Mutation trials on a minibinder against an SRPBCC family protein

A loop methionine, enclosed by side chains from two binder helices, was the most distinctive residue of the site on this SRPBCC family protein from a Nitrospirota bacterium. The target sequence may represent one domain of the protein. All structures and binding outcomes below were predicted computationally, and none was measured.

Target sequence: MPEIKQSIVINAPASKVFELVTNPANWSRYVTNLVDVKGMSPDIPAKGSTFTYQYKMMGFKFEGKGTVTENVKDKSFSLSFESVVPIKEGYRFDDKGDGATEFSFYLEFGIPGPMGAIFDNRLIEKLSVMDAKNILEKIKAMCEWS

Starting binder, 71 residues: MGLSAILKYIILKAFREAVKKGGFSPDELKELLKELMGDNFTVSPDEDLNDEDVLEELEDELEEFVKIAKE

Structure prediction before any mutation:
Amino acid sequence: MPEIKQSIVINAPASKVFELVTNPANWSRYVTNLVDVKGMSPDIPAKGSTFTYQYKMMGFKFEGKGTVTENVKDKSFSLSFESVVPIKEGYRFDDKGDGATEFSFYLEFGIPGPMGAIFDNRLIEKLSVMDAKNILEKIKAMCEWS
Amino acid sequence: MGLSAILKYIILKAFREAVKKGGFSPDELKELLKELMGDNFTVSPDEDLNDEDVLEELEDELEEFVKIAKE
């Protein structure tokens, strides 16, 4: 099962990074192609809470359900998505003790069986890393400039 | 959320295979994506774009996708 990890040092406390990343109202500001988050369960963003996401790209809209699978205040936050493949995302917040945080993003996804003969794991991982780096830089900027 | 890169890969992979077989319309790509995505994931057209706009975006993205694959 393909996995990627990307990390960045953010010059802000872990609590600030955590508050930003766990508030669905912020996600469309940094998540590539995400245009809406709606249908949130009343307990969002607690473990077990749910939401509906909408992406737009290349002439199509994509809607699906996401679930919060882990929420440990100022330490970890995780999501799973029902989509063409199982997707699990994890976020870790490591307080560096000097007003800075090492923020880590983990992505794990399945391989679609009906995609035909060729599924290039190296290419999809490369694209995922490129996207993750861009998102992490946006989160860093949002945390540091506010 | 890394879903965007995964979706982009799937869309462009499907489009590239269709182009190899002589091309197809955005409606055919939509139906293929619906089959691949299953019942828990909704695919619909972007109402702001016509078929020519969709094909142009797909072709531009495919060109970039091929460049990245060669790096």

The methionine was target M58. Binder helix 1 lay between the target's sheet and helical residues, helices 2 and 3 flanked the M58 region, and a short strand paired with target K61 and E63. Residues below belong to the binder unless marked as the target's. The starting design served as the first lead.

Trial 1. A5->L, P45->E and E57->P were combined. A5 had rested against target L127 and S128, P45 had grazed target G59 and K61, and E57 had touched target M58. Against the current lead, the variant likely lost on binding by a wide margin. No reliable pose emerged. Crowding at position 5 or a proline disrupting helix 3 could have been responsible.

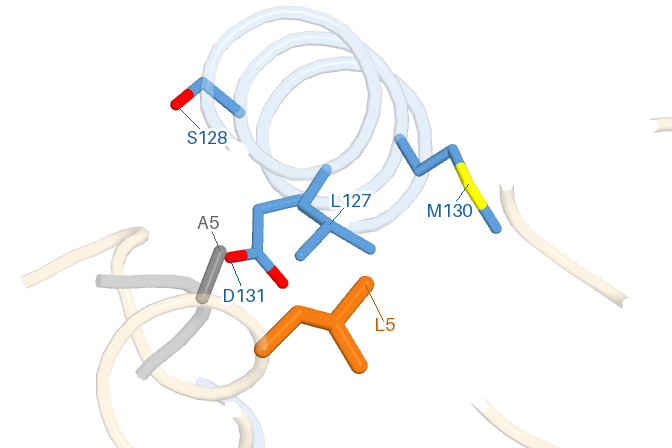
A5->L beside target L127 and S128, with the old side chain gray, the new one orange and target residues blue. Only one of the repeated predictions is pictured each time, with dashes for its possible hydrogen bonds; some don't hold up in repeat predictions, and the text doesn't count them.

Trial 2. S4->Q altered a helix 1 serine hydrogen-bonded to target T32 and N33, and F41->I a loop residue contacting target Y53, F62 and S83, among others. The variant was predicted to bind far better and became the lead. Q4 bonded to the backbone of target N33 and reached target D131, while I41 kept only target F62 and S83. The longer amide may have helped by bridging the site, although neither mutation was tested alone.

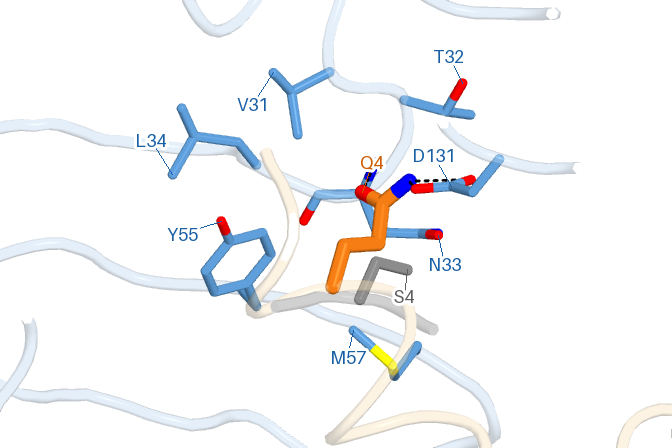
S4->Q with target T32, N33, Y55 and D131.

Trial 3. L3->F and L12->F enlarged two helix 1 leucines. L3 had occupied a pocket of target Y53, Y55, F81 and I87, and L12 had touched target M58. The modelled sequence bound much more loosely. F3 kept the same neighbors, F12 had no stable partner, and Q4 lost its bond to target D131. The rings may have displaced the helix.

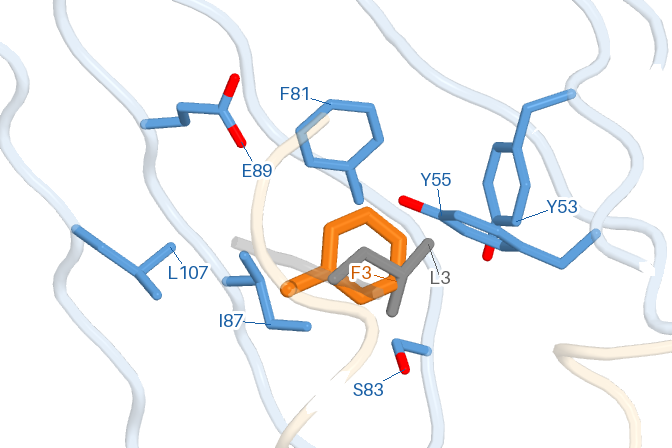
L3->F among target Y53, Y55, F81 and I87.

Trial 4. L3->K and L12->I revisited those leucines, while I68->M changed a helix 3 residue lying against target L123, K126 and M130. Predicted affinity fell sharply. The complex could not be placed with confidence. Burying a lysine charge in the largely aromatic pocket was a plausible cost.

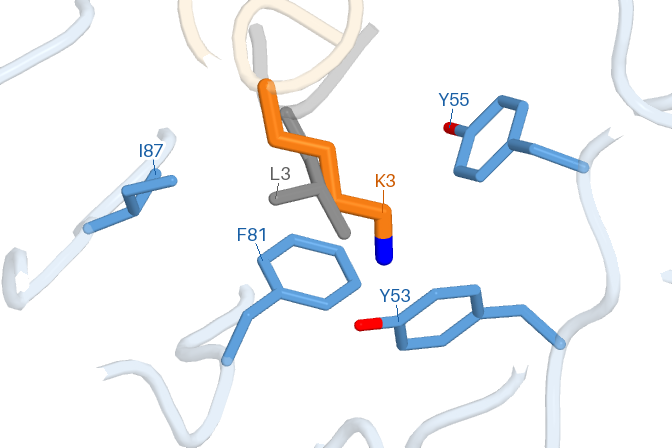
L3->K with target Y53, Y55, F81 and I87.

Trial 5. L7->I changed a contact with target Y55, M57 and F62, while E57->D and L58->A shortened two helix 3 residues touching target M58. Binding was expected to be much weaker than the lead's. I7 kept its partners, but D57 disengaged and A58 only brushed the methionine, suggesting that its enclosure needed longer side chains.

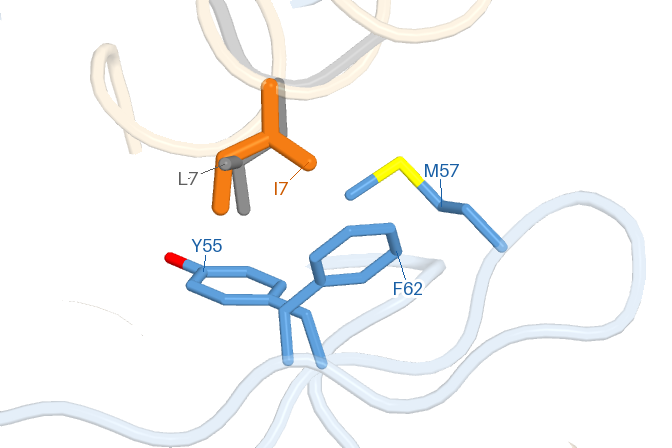
L7->I beside target Y55, M57 and F62.

Trial 6. I11->V, V43->A and L49->K were made together. I11 had contacted target M57, M58 and F62, V43 had touched target F62, and L49 had skimmed target G59. The predicted call was reduced binding. V11 no longer reached target M57, whereas A43 and K49 kept their predecessors' contacts. Smaller side chains probably covered this hydrophobic patch less fully.

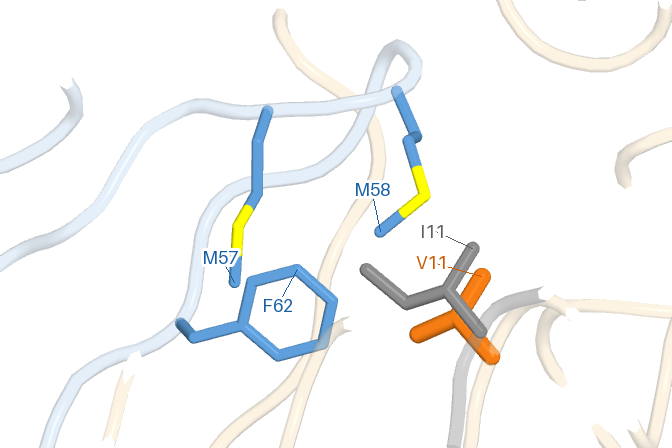
I11->V beside target M57, M58 and F62.

Trial 7. E47->G removed a loop side chain marginally touching target K61, and V54->I enlarged a helix 3 residue on target G59. Against the current lead, the pair likely lost on binding. G47 made no lasting contact, and I54 shifted to target F60. Added loop flexibility or the loss of an acid near the lysine may have contributed.

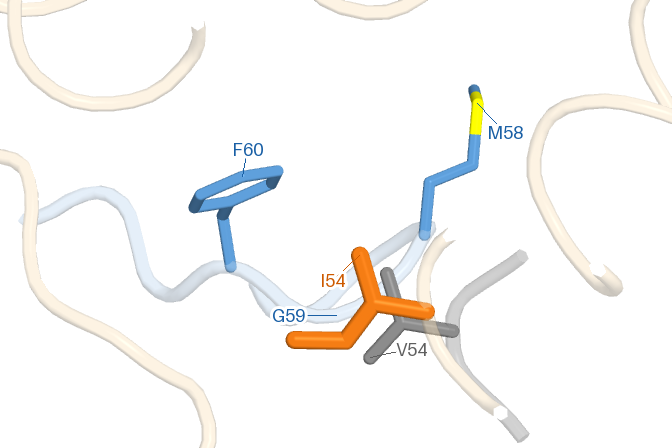
V54->I near target M58, G59 and F60.

Trial 8. L49->A trimmed the leucine skimming target G59, and E61->D shortened a helix 3 residue on target M58. The variant was predicted to bind far worse. Both new residues kept those contacts, which therefore explained little. Aspartate's low helix propensity or poorer packing within the binder might have mattered.

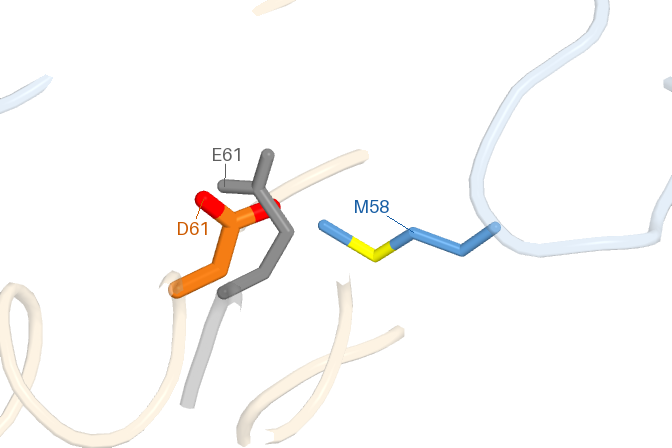
E61->D beside target M58.

Trial 9. I6->V shortened a helix 1 residue set against target V85, I87 and F109. S44->V changed a strand residue whose backbone paired with target K61. The modelled sequence bound more loosely. V44 preserved the pairing and added packing, but V6 retained only target I87, so an underfilled pocket was the likelier cause.

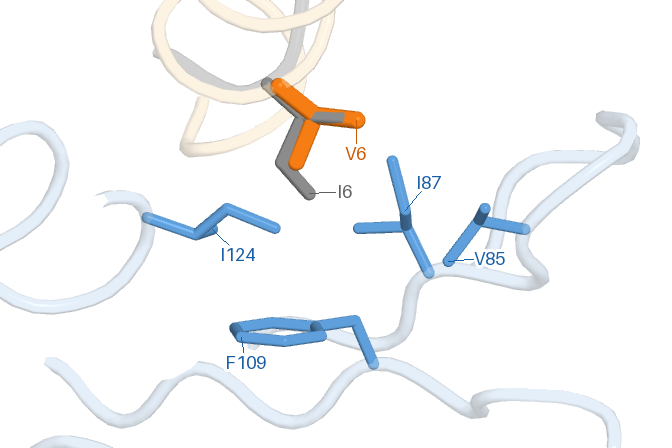
I6->V with target V85, I87, F109 and I124.

Trial 10. P26->W, T42->W and D46->S were combined. P26 had grazed target F60, T42 had paired with the backbone of target E63, and D46 had made a salt bridge to target K56 and a backbone bond to target G59. Computed affinity dropped steeply. Both tryptophans gained packing and the backbone bonds survived, but S46 lost the salt bridge, which may have outweighed the added surface.

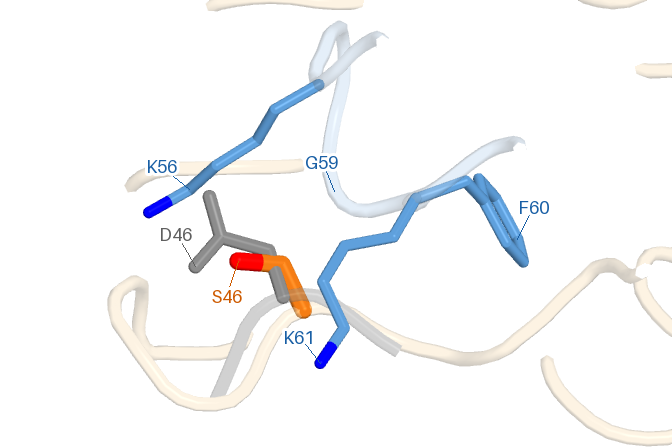
D46->S near target K56, G59 and K61.

Trial 11. Q4->S reversed the mutation that had reached target D131. N40->D changed a loop residue on target E82 and S83, and T42->P the strand partner of target E63. Much weaker binding than the lead's was expected. S4 returned to target T32 and N33, D40 moved to target V84, and P42 kept a backbone bond. The shorter reach at position 4 or proline's strain on the strand could account for this.

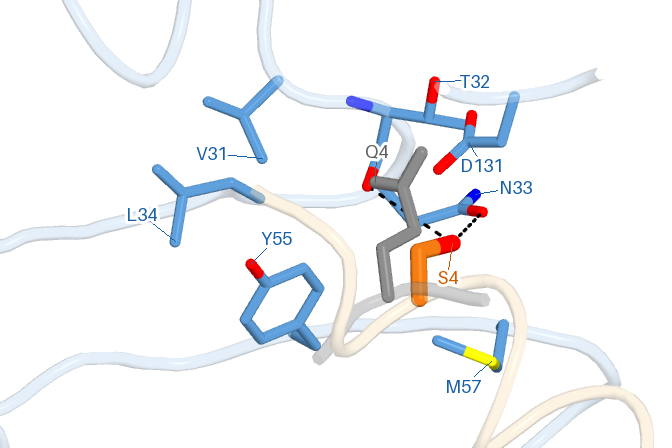
Q4->S with target T32, N33 and D131.

Trial 12. M1->G removed a side chain lying on target Y91, F105 and I135. M37->L changed a helix 2 contact with target F62, and N40->D again altered the neighbor of target E82 and S83. The predicted call was enhanced binding, and this variant became the lead. G1 retained the backbone bond to target E89, L37 stayed on target F62, and D40 sat near the like charge of target E82. These contacts offered no clear explanation for the gain.

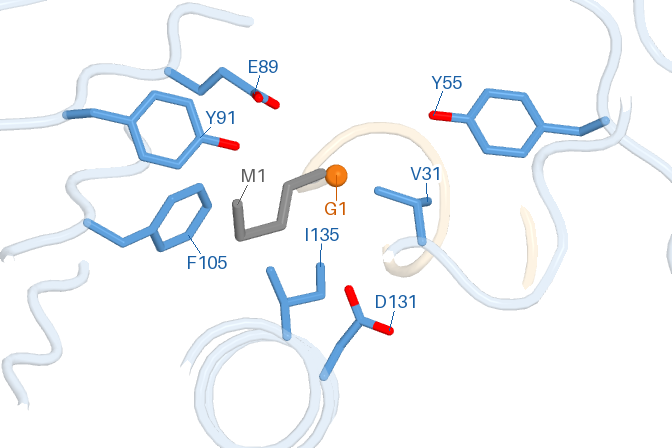
M1->G with target E89, Y91, F105 and I135.

Trial 13. L3->I reshaped the leucine in the aromatic pocket, and L49->V shortened the residue skimming target G59. Against the current lead, the pair likely lost on binding. I3 kept all four pocket partners and V49 disengaged, while Q4 lost its bonds to target N33 and D131. Branching close to the backbone may have reseated helix 1.

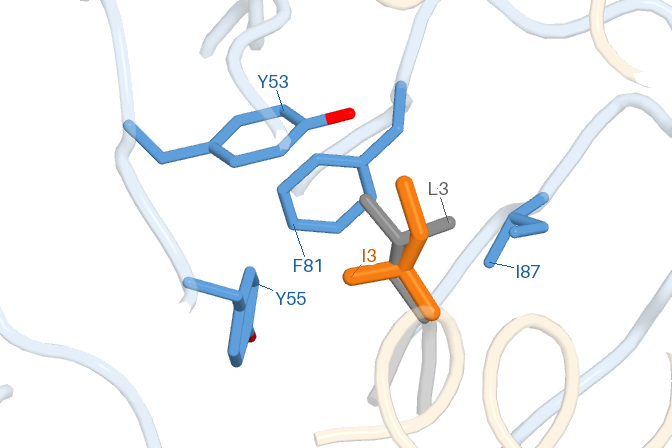
L3->I among target Y53, Y55, F81 and I87.

Trial 14. L29->P altered a helix 2 contact with target F60, D46->P the partner of target K56 and G59, and A69->V a helix 3 contact with target L123. The variant was predicted to bind far worse. P29 and V69 kept their partners, but P46 lost both the salt bridge and the backbone bond. Proline lacks an amide hydrogen and may also have distorted helix 2.

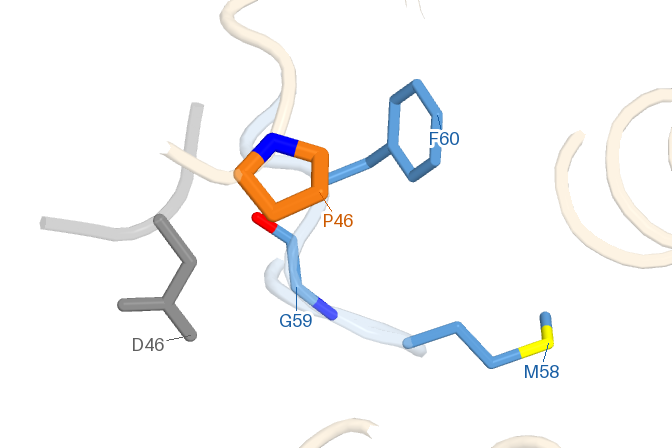
D46->P near target M58, G59 and F60, with the old binder laid onto the new pose.

Trial 15. G1->R, L36->Y and D46->W all added bulk. G1 had bonded through its backbone to target E89, L36 had brushed target V84 and M115, and D46 had held target K56 and G59. The modelled sequence bound much more loosely. R1 formed a salt bridge with target E89, Y36 reached target F119, and W46 spread along target K56 to K61. As with serine and proline at position 46, the bridge to target K56 disappeared, a possible shared cause.

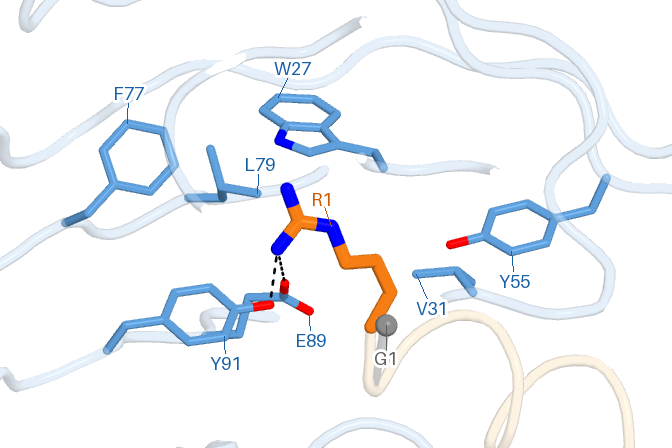
G1->R with target W27, V31, E89 and Y91.

Trial 16. L3->F and L12->F were repeated on the current lead, where the leucines still met the aromatic pocket and target M58, respectively. Predicted affinity again fell sharply. F3 stayed in the pocket, F12 moved to target L123, and Q4 lost its bond to the backbone of target N33. At least one ring seemed too bulky for its site.

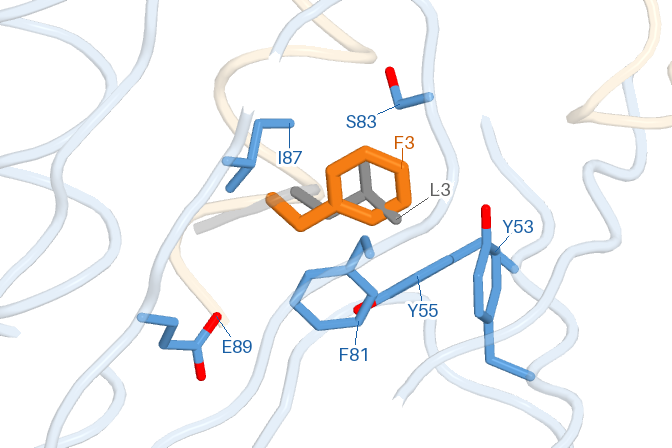
L3->F with target Y53, Y55, F81 and I87.

Trial 17. K8->Q changed a helix 1 lysine that had bonded to target N33 and touched target M57 and M58. T42->K altered the strand partner of target E63, and E61->N a contact with target M58. Stronger binding was expected, and the variant became the lead. Q8 turned to target L127, Q4 shifted its bonding to the side chain of target N33, and K42 and N61 kept the earlier contacts. Neutral amides may have suited the methionine's surroundings, but their share could not be separated from that of K42.

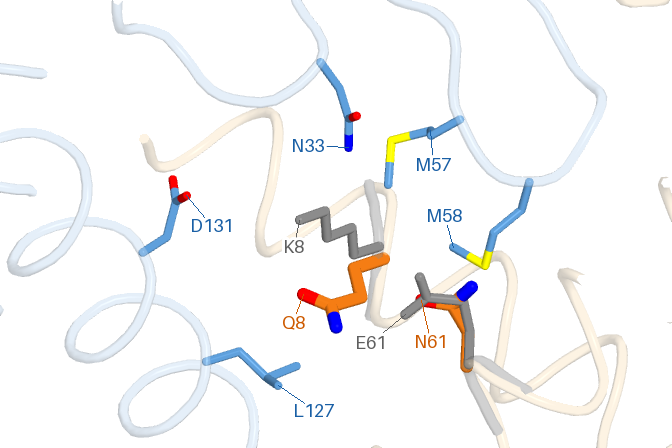
K8->Q and E61->N with target N33, M57, M58 and L127.

Trial 18. G2->S, I6->H and E47->M were combined. G2 had bonded through its backbone to target E89, I6 had contacted target V85, I87, F119 and I124, and E47 had formed a salt bridge with target K61. The predicted call was greatly reduced binding. S2 added a bond to target E89, but H6 lost target F119 and I124, and M47 gave up the bridge. Histidine, like valine, probably fitted the hydrophobic pocket poorly.

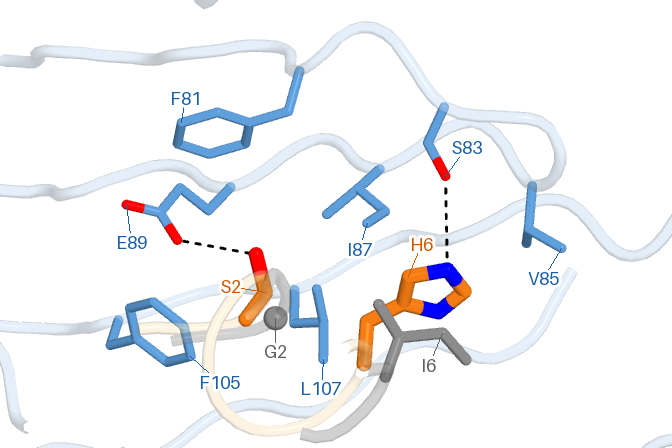
I6->H and G2->S with target V85, I87, E89 and L107.

Trial 19. L33->I changed a helix 2 contact with target F60 and F62, and I68->T a contact with target K126, L127 and M130. Against the current lead, the pair likely lost on binding. I33 kept both rings, while T68 exchanged target L127 and M130 for target L123. The smaller, polar threonine presumably covered this helical surface less well.

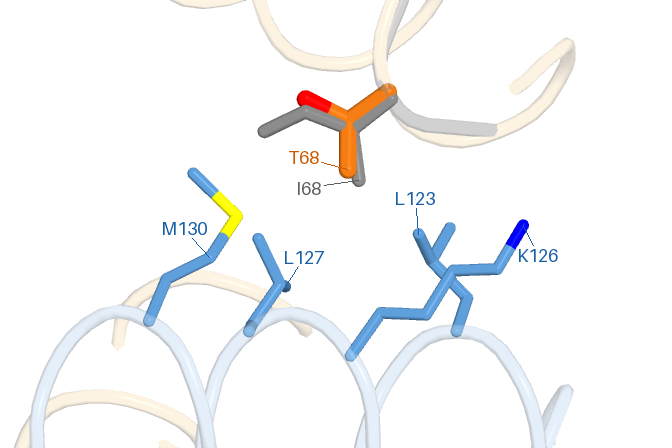
I68->T with target L123, K126, L127 and M130.

The best design overall was that of trial 17, carrying M1->G, S4->Q, K8->Q, M37->L, N40->D, F41->I, T42->K and E61->N. It had a confidently modelled interface and was predicted to bind far better than the start.

Final binder: GGLQAILQYIILKAFREAVKKGGFSPDELKELLKELLGDDIKVSPDEDLNDEDVLEELEDNLEEFVKIAKE

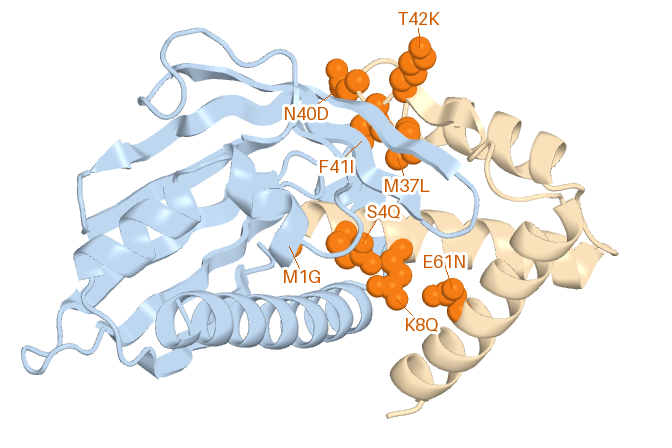
The whole final complex, with the target pale blue, the binder pale orange and side chains differing from the start as orange spheres.

Because mutations always came in groups, preferences at single positions remained inferences. The predictions favored an aliphatic face on helix 1, with L3 against target Y53, Y55 and I87, I6 against target V85, I87 and I124, and L7 and I11 against target M57 and F62. Beside these, they favored a small A5 and a glutamine at position 4, within reach of target N33 and D131.

Elsewhere, the favored design enclosed target M58 with L12, E57, L58 and N61, covered target F60 and F62 with L29, L33, L37 and V43, and placed hydrophobic I68 on target L127 and M130. Its strand paired with the target backbone at positions 42 and 44, followed by acidic D46 and E47 facing target K56 and K61. The predictions argued against aromatic or charged replacements for L3, shortened hydrophobic contacts, new prolines in the helices or strand, and trading those two acids for extra packing.